The starting design is an antibody Fv modelled against an antitoxin Xre/MbcA/ParS-like toxin-binding domain-containing protein from Actinomycetota. It sits across a highly charged surface made of helices and a loop.

Target sequence: MSTQSTIARGDLRAYEESVRLATPELVERLRDLLGAKLVAYLGSVQETRAVRQWADVDDARTPSTDVVNRLRMAYRIAALLRGKDSAAVVQAWFQGMNPRLDDVAPARLLREGDLEQVGPSILAAARAFAAAG

Starting design: VH: DVQLQESGPSLVKPSQTLSLTCSVTGDDVSDEKISWIRKFPGNRLEYMGYVDDEGNTFYNPSLKSRISITRDTSKNQYYLDLNSVTTEDTATYYCANDALQYWGQGTLVTVSA VL: DIVLTQSPATLSVTPGNSVSLSCRASQSVESLLHWYQQKSHESPRLLIKFRDWRESGIPSRFSGSGSGTDFTLSINSVETEDFGMYFCQQSKNSLRTFGGGTKLEIK

Backbone model:
């Protein structure tokens, strides 16, 4: 059994989910994977109340398109990593300085970077972490 | 973690108002959306309604003339009032958070003359 | 109202065997179908949310599937602590509704 083959299947599943899920379900899953505070940080909001509102199926408050896209990329990465590591390890990975990303934390790069430019780099770093683990 | 606890009388006479309190504690609990649910004898669950973080309410249409759900934002307390009760309102009453993920322990309320 | 019909009403199983519990909705609830366990004298416990997303702390022998109107909770290799009531619940409408429940009991 190849570690590369297992990661490729998990990567495809995470990608498909990140595209398919409606925003409230995506946010709820992301809150489970990363915790409400980290999701709030990624969404550029100060309070976890906003995260609860995004996940509310009754009268969902939809974040901006830019925030939704950022959260979808975060989900893709977190779900990929969760396949091999605990939620605590995944959360630590998002917040720690990463040598493959010029010593910037993946969460900070996602929040502050141009997603089209930084997304591929962050995903490559996540794949490298998953393969080494 | 979110913790919820129901409190109030365990016995209410017919035609009176049933009043219950849900106390919510834990991190990240301010401005929660809180639902009330009841379980009848015989294991039937009925959703009663909610009050959200802005004070908006939803009530089960079968109860809407008798039910009021309110909140006190300064105390993280939420209140259920059910008017004009009958013996058919005998049930275990629960409060629960937004996704019905966390539930209180439940409080049995008996409506009896 | 969206009516959820659970079957069977009672399911007797020998520990170690696998079971499937059915929940059918009177109209599509998309993926907004959730599963709860309730043991005697306890509050409902969320098992599965959004059809198939297992709640944290729930054993992997529990899984959910289906979509639209036809949903299944599967329990692989039932353990003695799994006996009790199981309810499905939909959140497609603000008026949430619950199924009538399936009692899982020892054979």
């Amino acid at each position: 059994m190849s570690t590369q083959s297992t990661i490729a299947r998990g990567d495809l599943r995470a990608y498909e989910e990140s595209v398919r899920l409606a925003t409230p379900e995506l946010v709820e899953r992301l809150r489970d994977l990363l915790g409400a505070k980290l999701v709030a940080y990624l969404g550029s909001v100060q309070e976890t109340r906003a995260v609860r509102q995004w996940a509310d199926v009754d009268d969902a408050r939809t974040p901006s398109t830019d925030v939704v896209n950022r959260l979808r990329m975060a989900y893709r990465i977190a779900a990929l990593l969760r396949g091999k590591d605990s939620a605590a390890v995944v959360q630590a990975w998002f917040q720690g300085m990463n040598p493959r990303l010029d010593d910037v934390a993946p969460a900070r790069l996602l929040r502050e970077g141009d997603l089209e430019q930084v997304g591929p780099s962050i995903l490559a770093a996540a794949r490298a972490f998953a393969a080494a683990g | 973690d979110v913790q919820l606890q129901e409190s109030g009388p365990s016995l209410v006479k017919p035609s009176q108002t049933l009043s219950l309190t849900c106390s919510v504690t834990g991190d990240d609990v301010s401005d929660e959306k809180i639902s009330w649910i009841r379980k009848f004898p015989g294991n039937r669950l009925e959703y009663m309604g909610y009050v959200d973080d802005e004070g908006n309410t939803f009530y089960n249409p079968s109860l809407k003339s008798r039910i009021s759900i309110t909140r006190d934002t300064s105390k993280n307390q939420y209140y259920l009032d059910l008017n004009s009760v009958t013996t058919e309102d005998t049930a275990t009453y629960y409060c629960a958070n937004d996704a019905l993920q966390y539930w209180g322990q439940g409080t049995l309320v008996t409506v009896s003359a | 109202d969206i009516v959820l019909t659970q079957s069977p009403a009672t399911l007797s199983v020998t520990p170690g065997n696998s079971v499937s519990l059915s929940c059918r909705a009177s109209q599509s609830v998309e993926s907004l179908l959730h599963w709860y366990q309730q043991k005697s004298h306890e509050s409902p416990r969320l098992l599965i949310k959004f059809r198939d997303w297992r709640e944290s702390g729930i054993p992997s022998r529990f899984s959910g599937s289906g979509s639209g109107t036809d949903f299944t909770l599967s329990i692989n290799s039932v353990e003695t602590e799994d006996f009790g009531m199981y309810f499905c619940q939909q959140s497609k409408n603000s008026l949430r509704t619950f199924g009538g429940g399936t009692k899982l009991e020892i054979k």

Residues are numbered sequentially along each chain, without an antibody numbering scheme. Every structure and outcome described here is a computed view of the interface, and none is a laboratory measurement.

On one side of the site, acidic residues of CDR-H1 and CDR-H2 face target R49, R52 and R61. In the middle, VH K33 forms salt bridges with D56 and D58 of the target loop, and VL R96 also pairs with D58. On the other side, CDR-L2 lies along a target helix, with VL F50 against E25, E28 and the loop residue V57, and VL W53 against R29, D32 and L33. The neighboring framework residue VL K49 pairs with target E28 and D32. Each trial is compared with the template, the best design up to that point.

Trial 1 combines VH S30W with VL F50V and comes out far behind in the prediction. The variant cannot be placed reliably on the target, so its contacts are unknown. VH S30 has no steady contact in the template, whereas the ring of VL F50 covers target E25, E28 and V57. Valine may be too short to fill that space, or tryptophan may crowd CDR-H1; the pair does not distinguish these explanations.

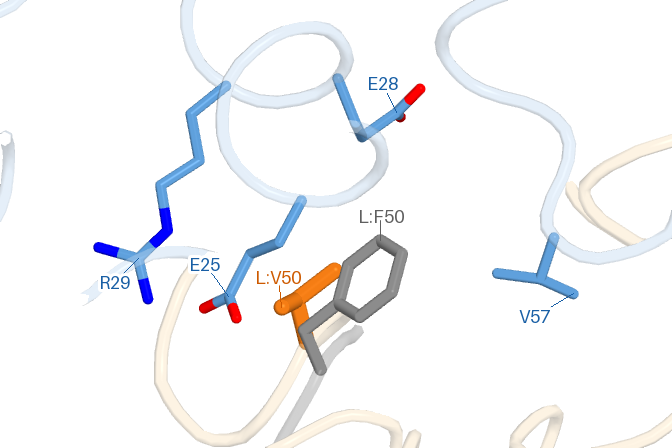
VL F50V is shown beside target E25, E28, R29 and V57, with the old side chain in gray, the new one in orange and target residues in blue. Only one of the repeated predictions is pictured each time, with dashes for its possible hydrogen bonds; only those that persist from model to model count as bonds in the text.

In trial 2, VL S94T is predicted to be beneficial. The serine in CDR-L3 hydrogen-bonds to target D58, while the threonine only grazes it. Packing of VH D31 on target R49 and of VH Y50 on target D58 also disappears, so the contacts do not explain the gain. The branched side chain may help to settle the loop. VL T94 enters the template.

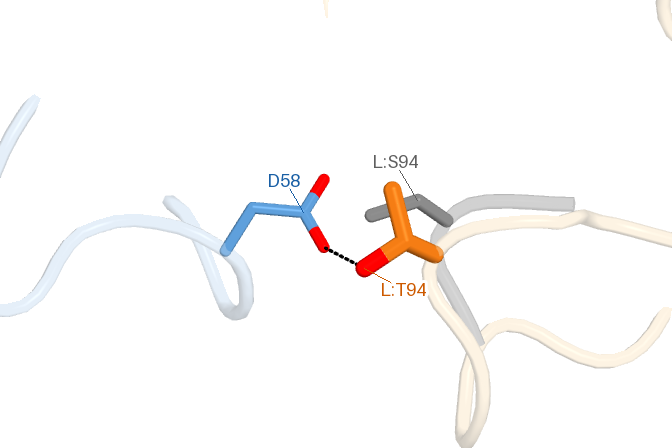
VL S94T is shown with target D58.

Trial 3 pairs VH S30P with VH E32D and underperforms in silico by a wide margin. In the current template, VH S30 makes a backbone hydrogen bond to target R52, which the proline does not keep. The aspartate at VH 32 retains the glutamate's salt bridge to R52 and adds one to target R31, but no longer packs against R52. The pose shifts, VH D28 loses its hydrogen bonds to target T48 and R52, and VL K49 stops packing on target E28. A constrained backbone and a shorter acid may together disturb the fit of CDR-H1 more than an extra ion pair can repay.

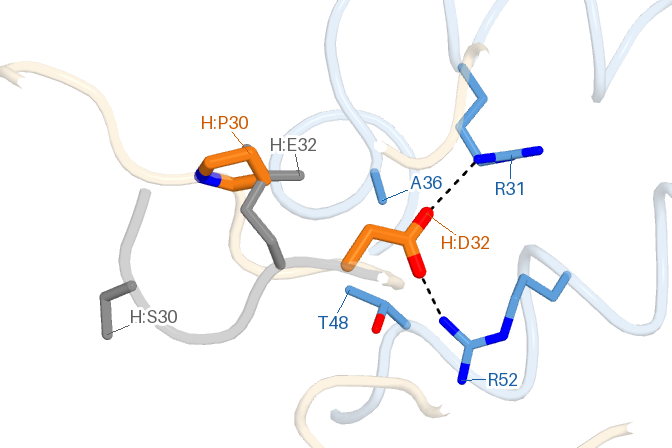
VH E32D and VH S30P are shown with target R31, A36, T48 and R52, the old binder laid onto the new pose.

VH D98R, in trial 4, is predicted to be deleterious. The reversal in CDR-H3 removes an acid from beside target D56 and creates a salt bridge to target D58, and VH D31 gains contacts with target R49 and R52. However, VH K33 loses its own bridge to D58, and the hydrogen bonds from VH S30 to target R52 and from VH D53 to target Q53 vanish. The arginine probably competes for a carboxylate that already has partners.

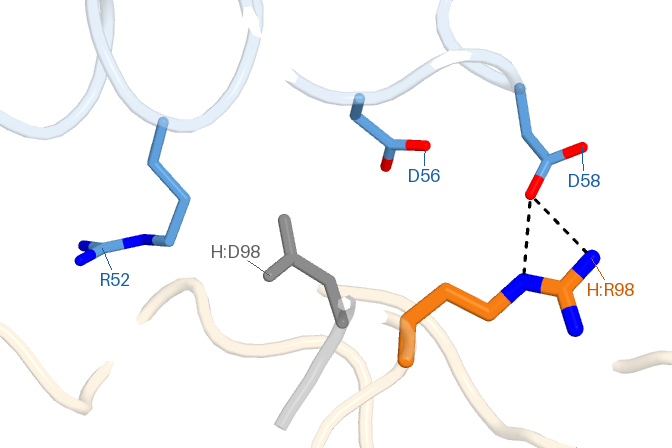
VH D98R is shown with target R52, D56 and D58.

With VH D98E and VL R96K together, trial 5 comes out ahead in the prediction. The longer acid at VH 98 reaches target R31 for a salt bridge and packs on D56, although it now lies near the negative charges of both target E28 and D56. Lysine at VL 96 pairs with target D58 just as arginine does. This comparison alone cannot divide the credit, and both substitutions pass into the template.

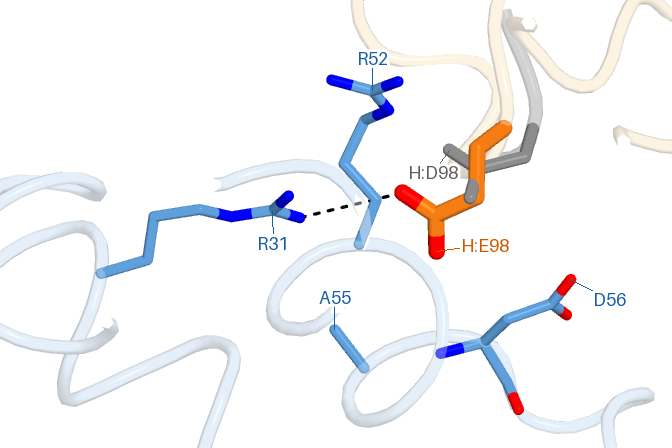
VH D98E is shown with target R31, R52, A55 and D56.

Trial 6 introduces VH K33Y and VL S56K, and the combination is predicted to be strongly deleterious. The lysine at VH 33 packs on target D56 and bridges D56 and D58, whereas the tyrosine rests against target R52. VL 56, previously without a steady contact, just brushes target S86. In the shifted pose, CDR-L1 gains contacts with target E25 and R29, while CDR-H1 loses its backbone hydrogen bonds to R52 and its salt bridge to R49. Removal of the positive charge facing the acidic loop is the likelier cause, though it is not tested alone.

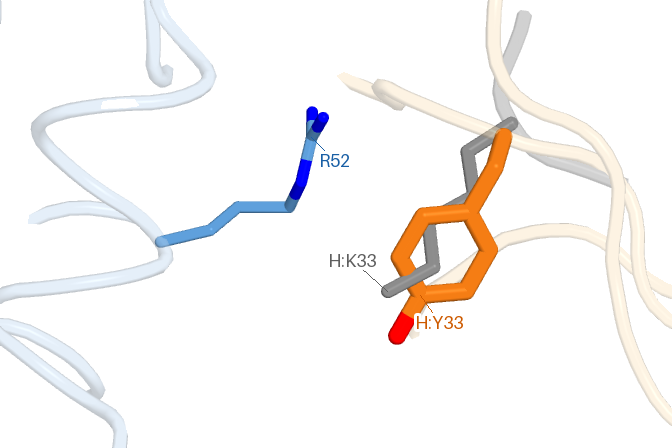
VH K33Y is shown with target R52, the old binder laid onto the new pose.

In trial 7, the reversion VL K96R underperforms in silico. Either side chain forms a salt bridge with target D58, and the differences appear elsewhere: VH E98 gains packing on target R52, but VH D28 and VH S30 lose their backbone hydrogen bonds to it. The trial isolates a preference for lysine in this template, perhaps because its smaller charged group fits beside D58 with less disturbance to the pose. VL K96 stays.

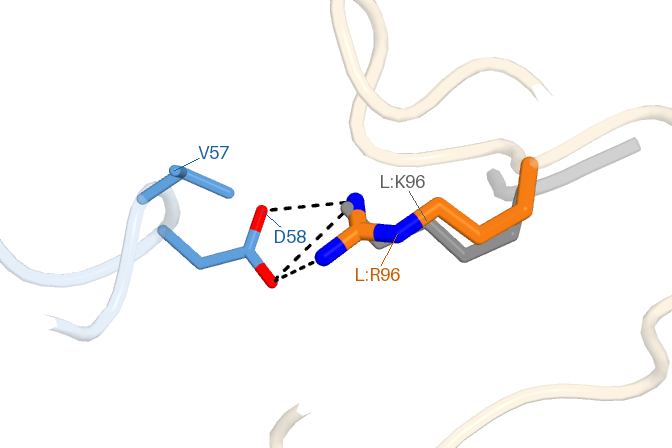
VL K96R is shown with target V57 and D58.

Trial 8, VH E98T, outperforms the template in silico. Threonine gives up the salt bridge to target R31 but keeps the packing on D56, and it puts no negative charge next to target E28 and D56. Elsewhere, VH D28 gains a salt bridge to target R52, and VH K33 stops packing on D56. Taken with the earlier variants, this suggests that a compact, uncharged residue suits VH 98, where acids meet repulsion and arginine intrudes on existing pairs. VH T98 is carried forward.

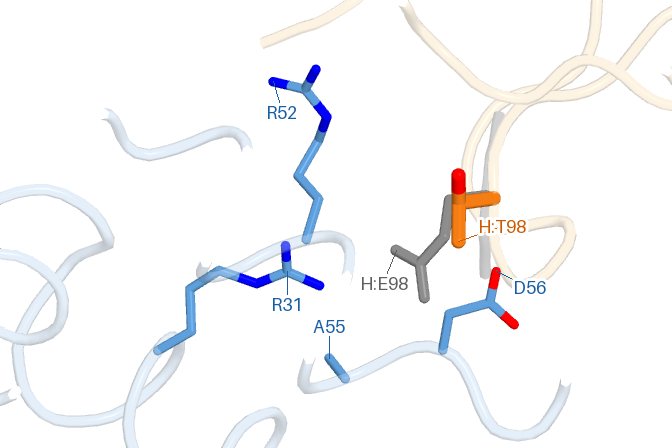
VH E98T is shown with target R31, R52, A55 and D56.

The adjacent substitution VH A99G, in trial 9, is predicted to be neutral. Neither residue makes steady contact with the target. Nearby, VH D31 and VH D53 gain contacts with target R49 and VH T98 with R52, while VH D28 and VH S30 lose some of theirs with target T48 and R52. These exchanges appear to balance, and the template keeps its alanine.

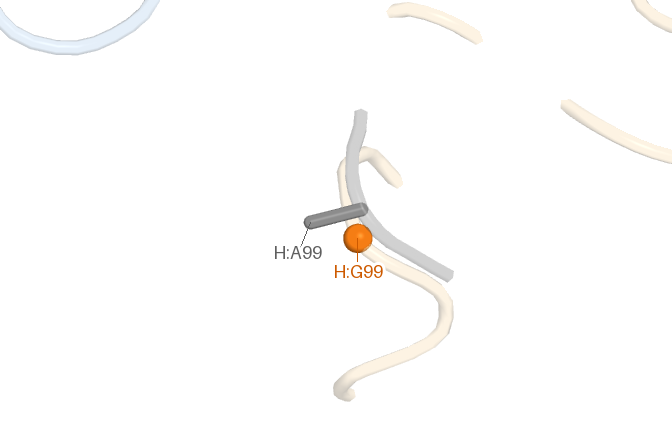
VH A99G is shown, with no target residue close enough to be drawn.

Trial 10 brings in VL F50K and VL W53D and falls far behind in the prediction. No dependable pose emerges. In the template, these aromatic residues cover the target helix from E25 to L33, and the tryptophan also hydrogen-bonds to target D32. Lysine might seem a match for target E25 and E28, and aspartate for R29, but neither offers a ring's broad surface, and the aspartate would also lie near D32. Lost packing is a plausible cause, with each substitution's share unknown.

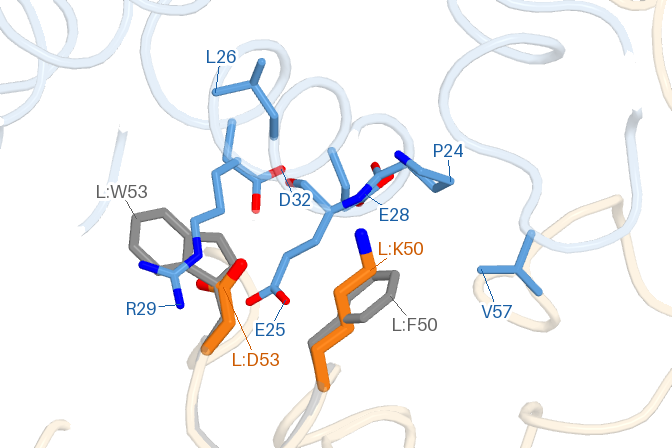
VL F50K and VL W53D are shown with target P24, E25, L26, E28, R29, D32 and V57, the variant laid onto the earlier design's pose.

For trial 11, VH V29A with VH E32Q, the predicted effect is neutral. VH 29 has no steady target contact in either form. Glutamine at VH 32 replaces the salt bridge to target R52 with packing, VH D31 gains packing on target R49, and VH D28 loses its backbone hydrogen bond to R52. The charge at VH 32 therefore seems dispensable in this pairing, where the side chain keeps its length. The template is unchanged.

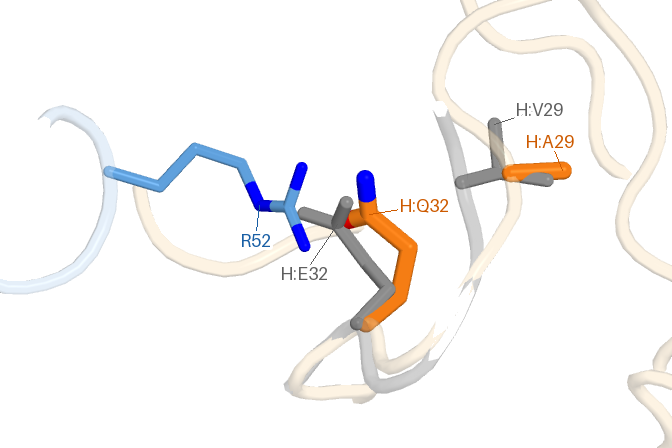
VH E32Q and VH V29A are shown with target R52.

VL N93Q comes out about level with the template in trial 12. Both amides only skim target D58, and no other contact changes. This CDR-L3 position appears peripheral enough to accept an extra methylene without profiting from it, and the asparagine remains.

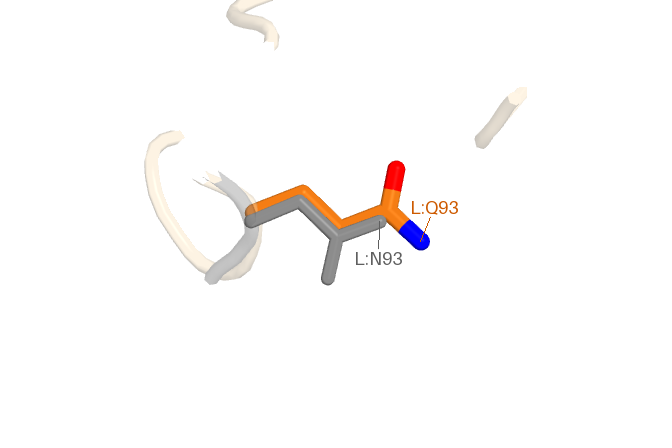
VL N93Q is shown, with no target residue close enough to be drawn.

Trial 13, combining VH E32Y and VL W53Q, underperforms heavily in silico. Tyrosine at VH 32 trades the salt bridge for packing on target R52. Glutamine at VL 53 preserves the hydrogen bond to target D32 and the packing on R29, but no longer packs on D32 or L33, and VL F50 loses contact with target V57. Since a similar trade at VH 32 is tolerated in trial 11, suspicion falls on the missing indole, whose hydrogen bond alone may be insufficient. The tyrosine's bulk could also contribute.

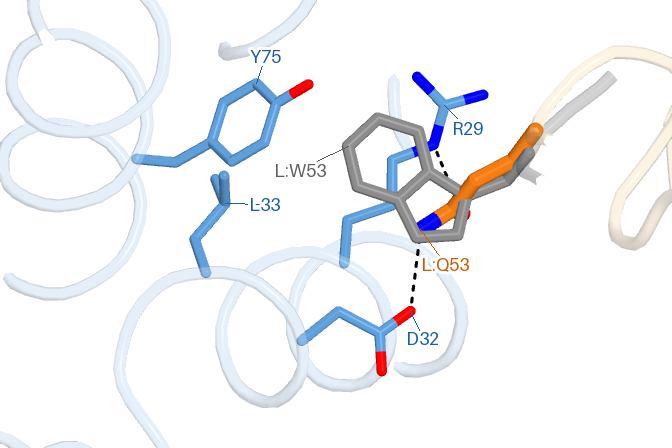
VL W53Q is shown with target R29, D32, L33 and Y75.

In trial 14, VH D28G and VH E54K together are predicted to be deleterious. The aspartate at VH 28 hydrogen-bonds to target T48 and holds R52 through both a salt bridge and a backbone hydrogen bond; glycine makes only marginal contact with R52. At VH 54, a glutamate that now scarcely reaches target R61 becomes a lysine with its positive charge close to that arginine. VH D31 picks up contacts with target R49 and R52, but VH S30 loses its bond to R52. Both substitutions make the binder less acidic opposite a basic surface, which may explain the setback.

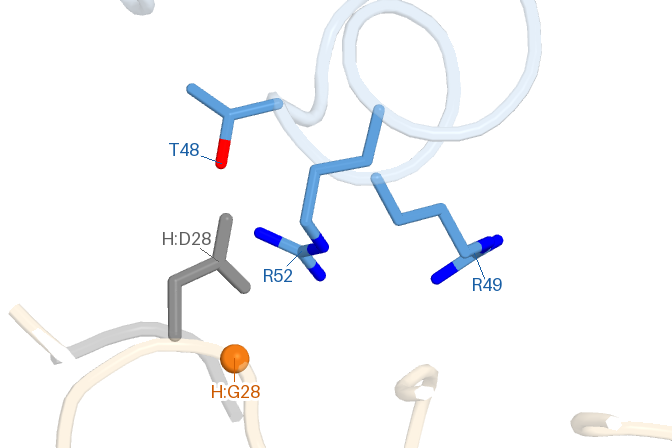
VH D28G is shown with target T48, R49 and R52.

Trial 15 joins VL S91G with VL K96P and comes out well behind in the prediction, by a large margin. The variant has no trustworthy placement on the target. In the template, VL S91 lightly touches target V57 and VL K96 pairs with D58. Proline cannot supply that charge, and introducing both glycine and proline may also reshape CDR-L3.

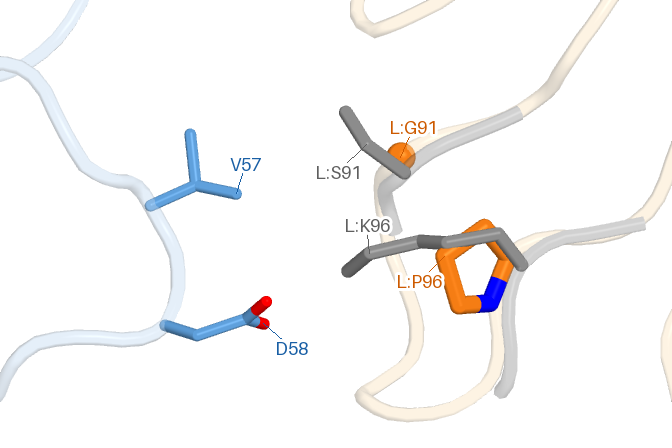
VL K96P and VL S91G are shown with target V57 and D58, the variant laid onto the earlier design's pose.

The best design overall is the template established in trial 8, which differs from the start by VH D98T, VL S94T and VL R96K. It comes out far ahead of the starting design in the prediction, and its interface is modelled with confidence.

Final design: VH: DVQLQESGPSLVKPSQTLSLTCSVTGDDVSDEKISWIRKFPGNRLEYMGYVDDEGNTFYNPSLKSRISITRDTSKNQYYLDLNSVTTEDTATYYCANTALQYWGQGTLVTVSA VL: DIVLTQSPATLSVTPGNSVSLSCRASQSVESLLHWYQQKSHESPRLLIKFRDWRESGIPSRFSGSGSGTDFTLSINSVETEDFGMYFCQQSKNTLKTFGGGTKLEIK

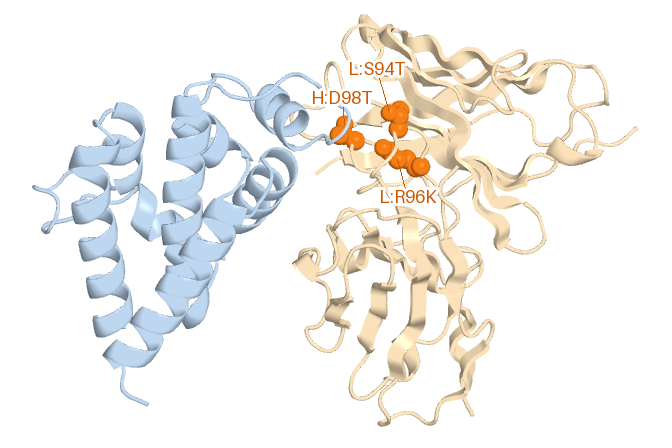
The whole final complex is shown, with the target in pale blue, the binder in pale orange and the side chains that differ from the start as orange spheres.

Against this target, the predictions favor lysines at VH 33 and VL 96 facing the acidic loop at D56 and D58, with a small, uncharged threonine at VH 98 packing on D56. Threonine is also preferred to serine at VL 94. Along the target helix from E25 to L33, they favor keeping the aromatic VL F50 and VL W53, alongside VL K49 paired with E28 and D32. Opposite target R49, R52 and R61, they favor acidic CDR-H1 and CDR-H2 loops, with VH D28 and the backbone of VH S30 holding R52, and VH D31 and VH D53 pairing with R49 and R61. The support for the aromatics, VH K33 and VH D28 comes from paired substitutions, so their individual weights are uncertain.

Modest changes at VH 29, VH 32, VH 99 and VL 93 can be tolerated without predicted gain. The computed results argue against replacing the CDR-L2 rings with smaller or charged side chains, putting proline at VH 30 or VL 96, placing arginine at VH 98, or adding positive charge opposite the target's arginines. They also caution against a new salt bridge that comes at the expense of the contacts already holding the pose.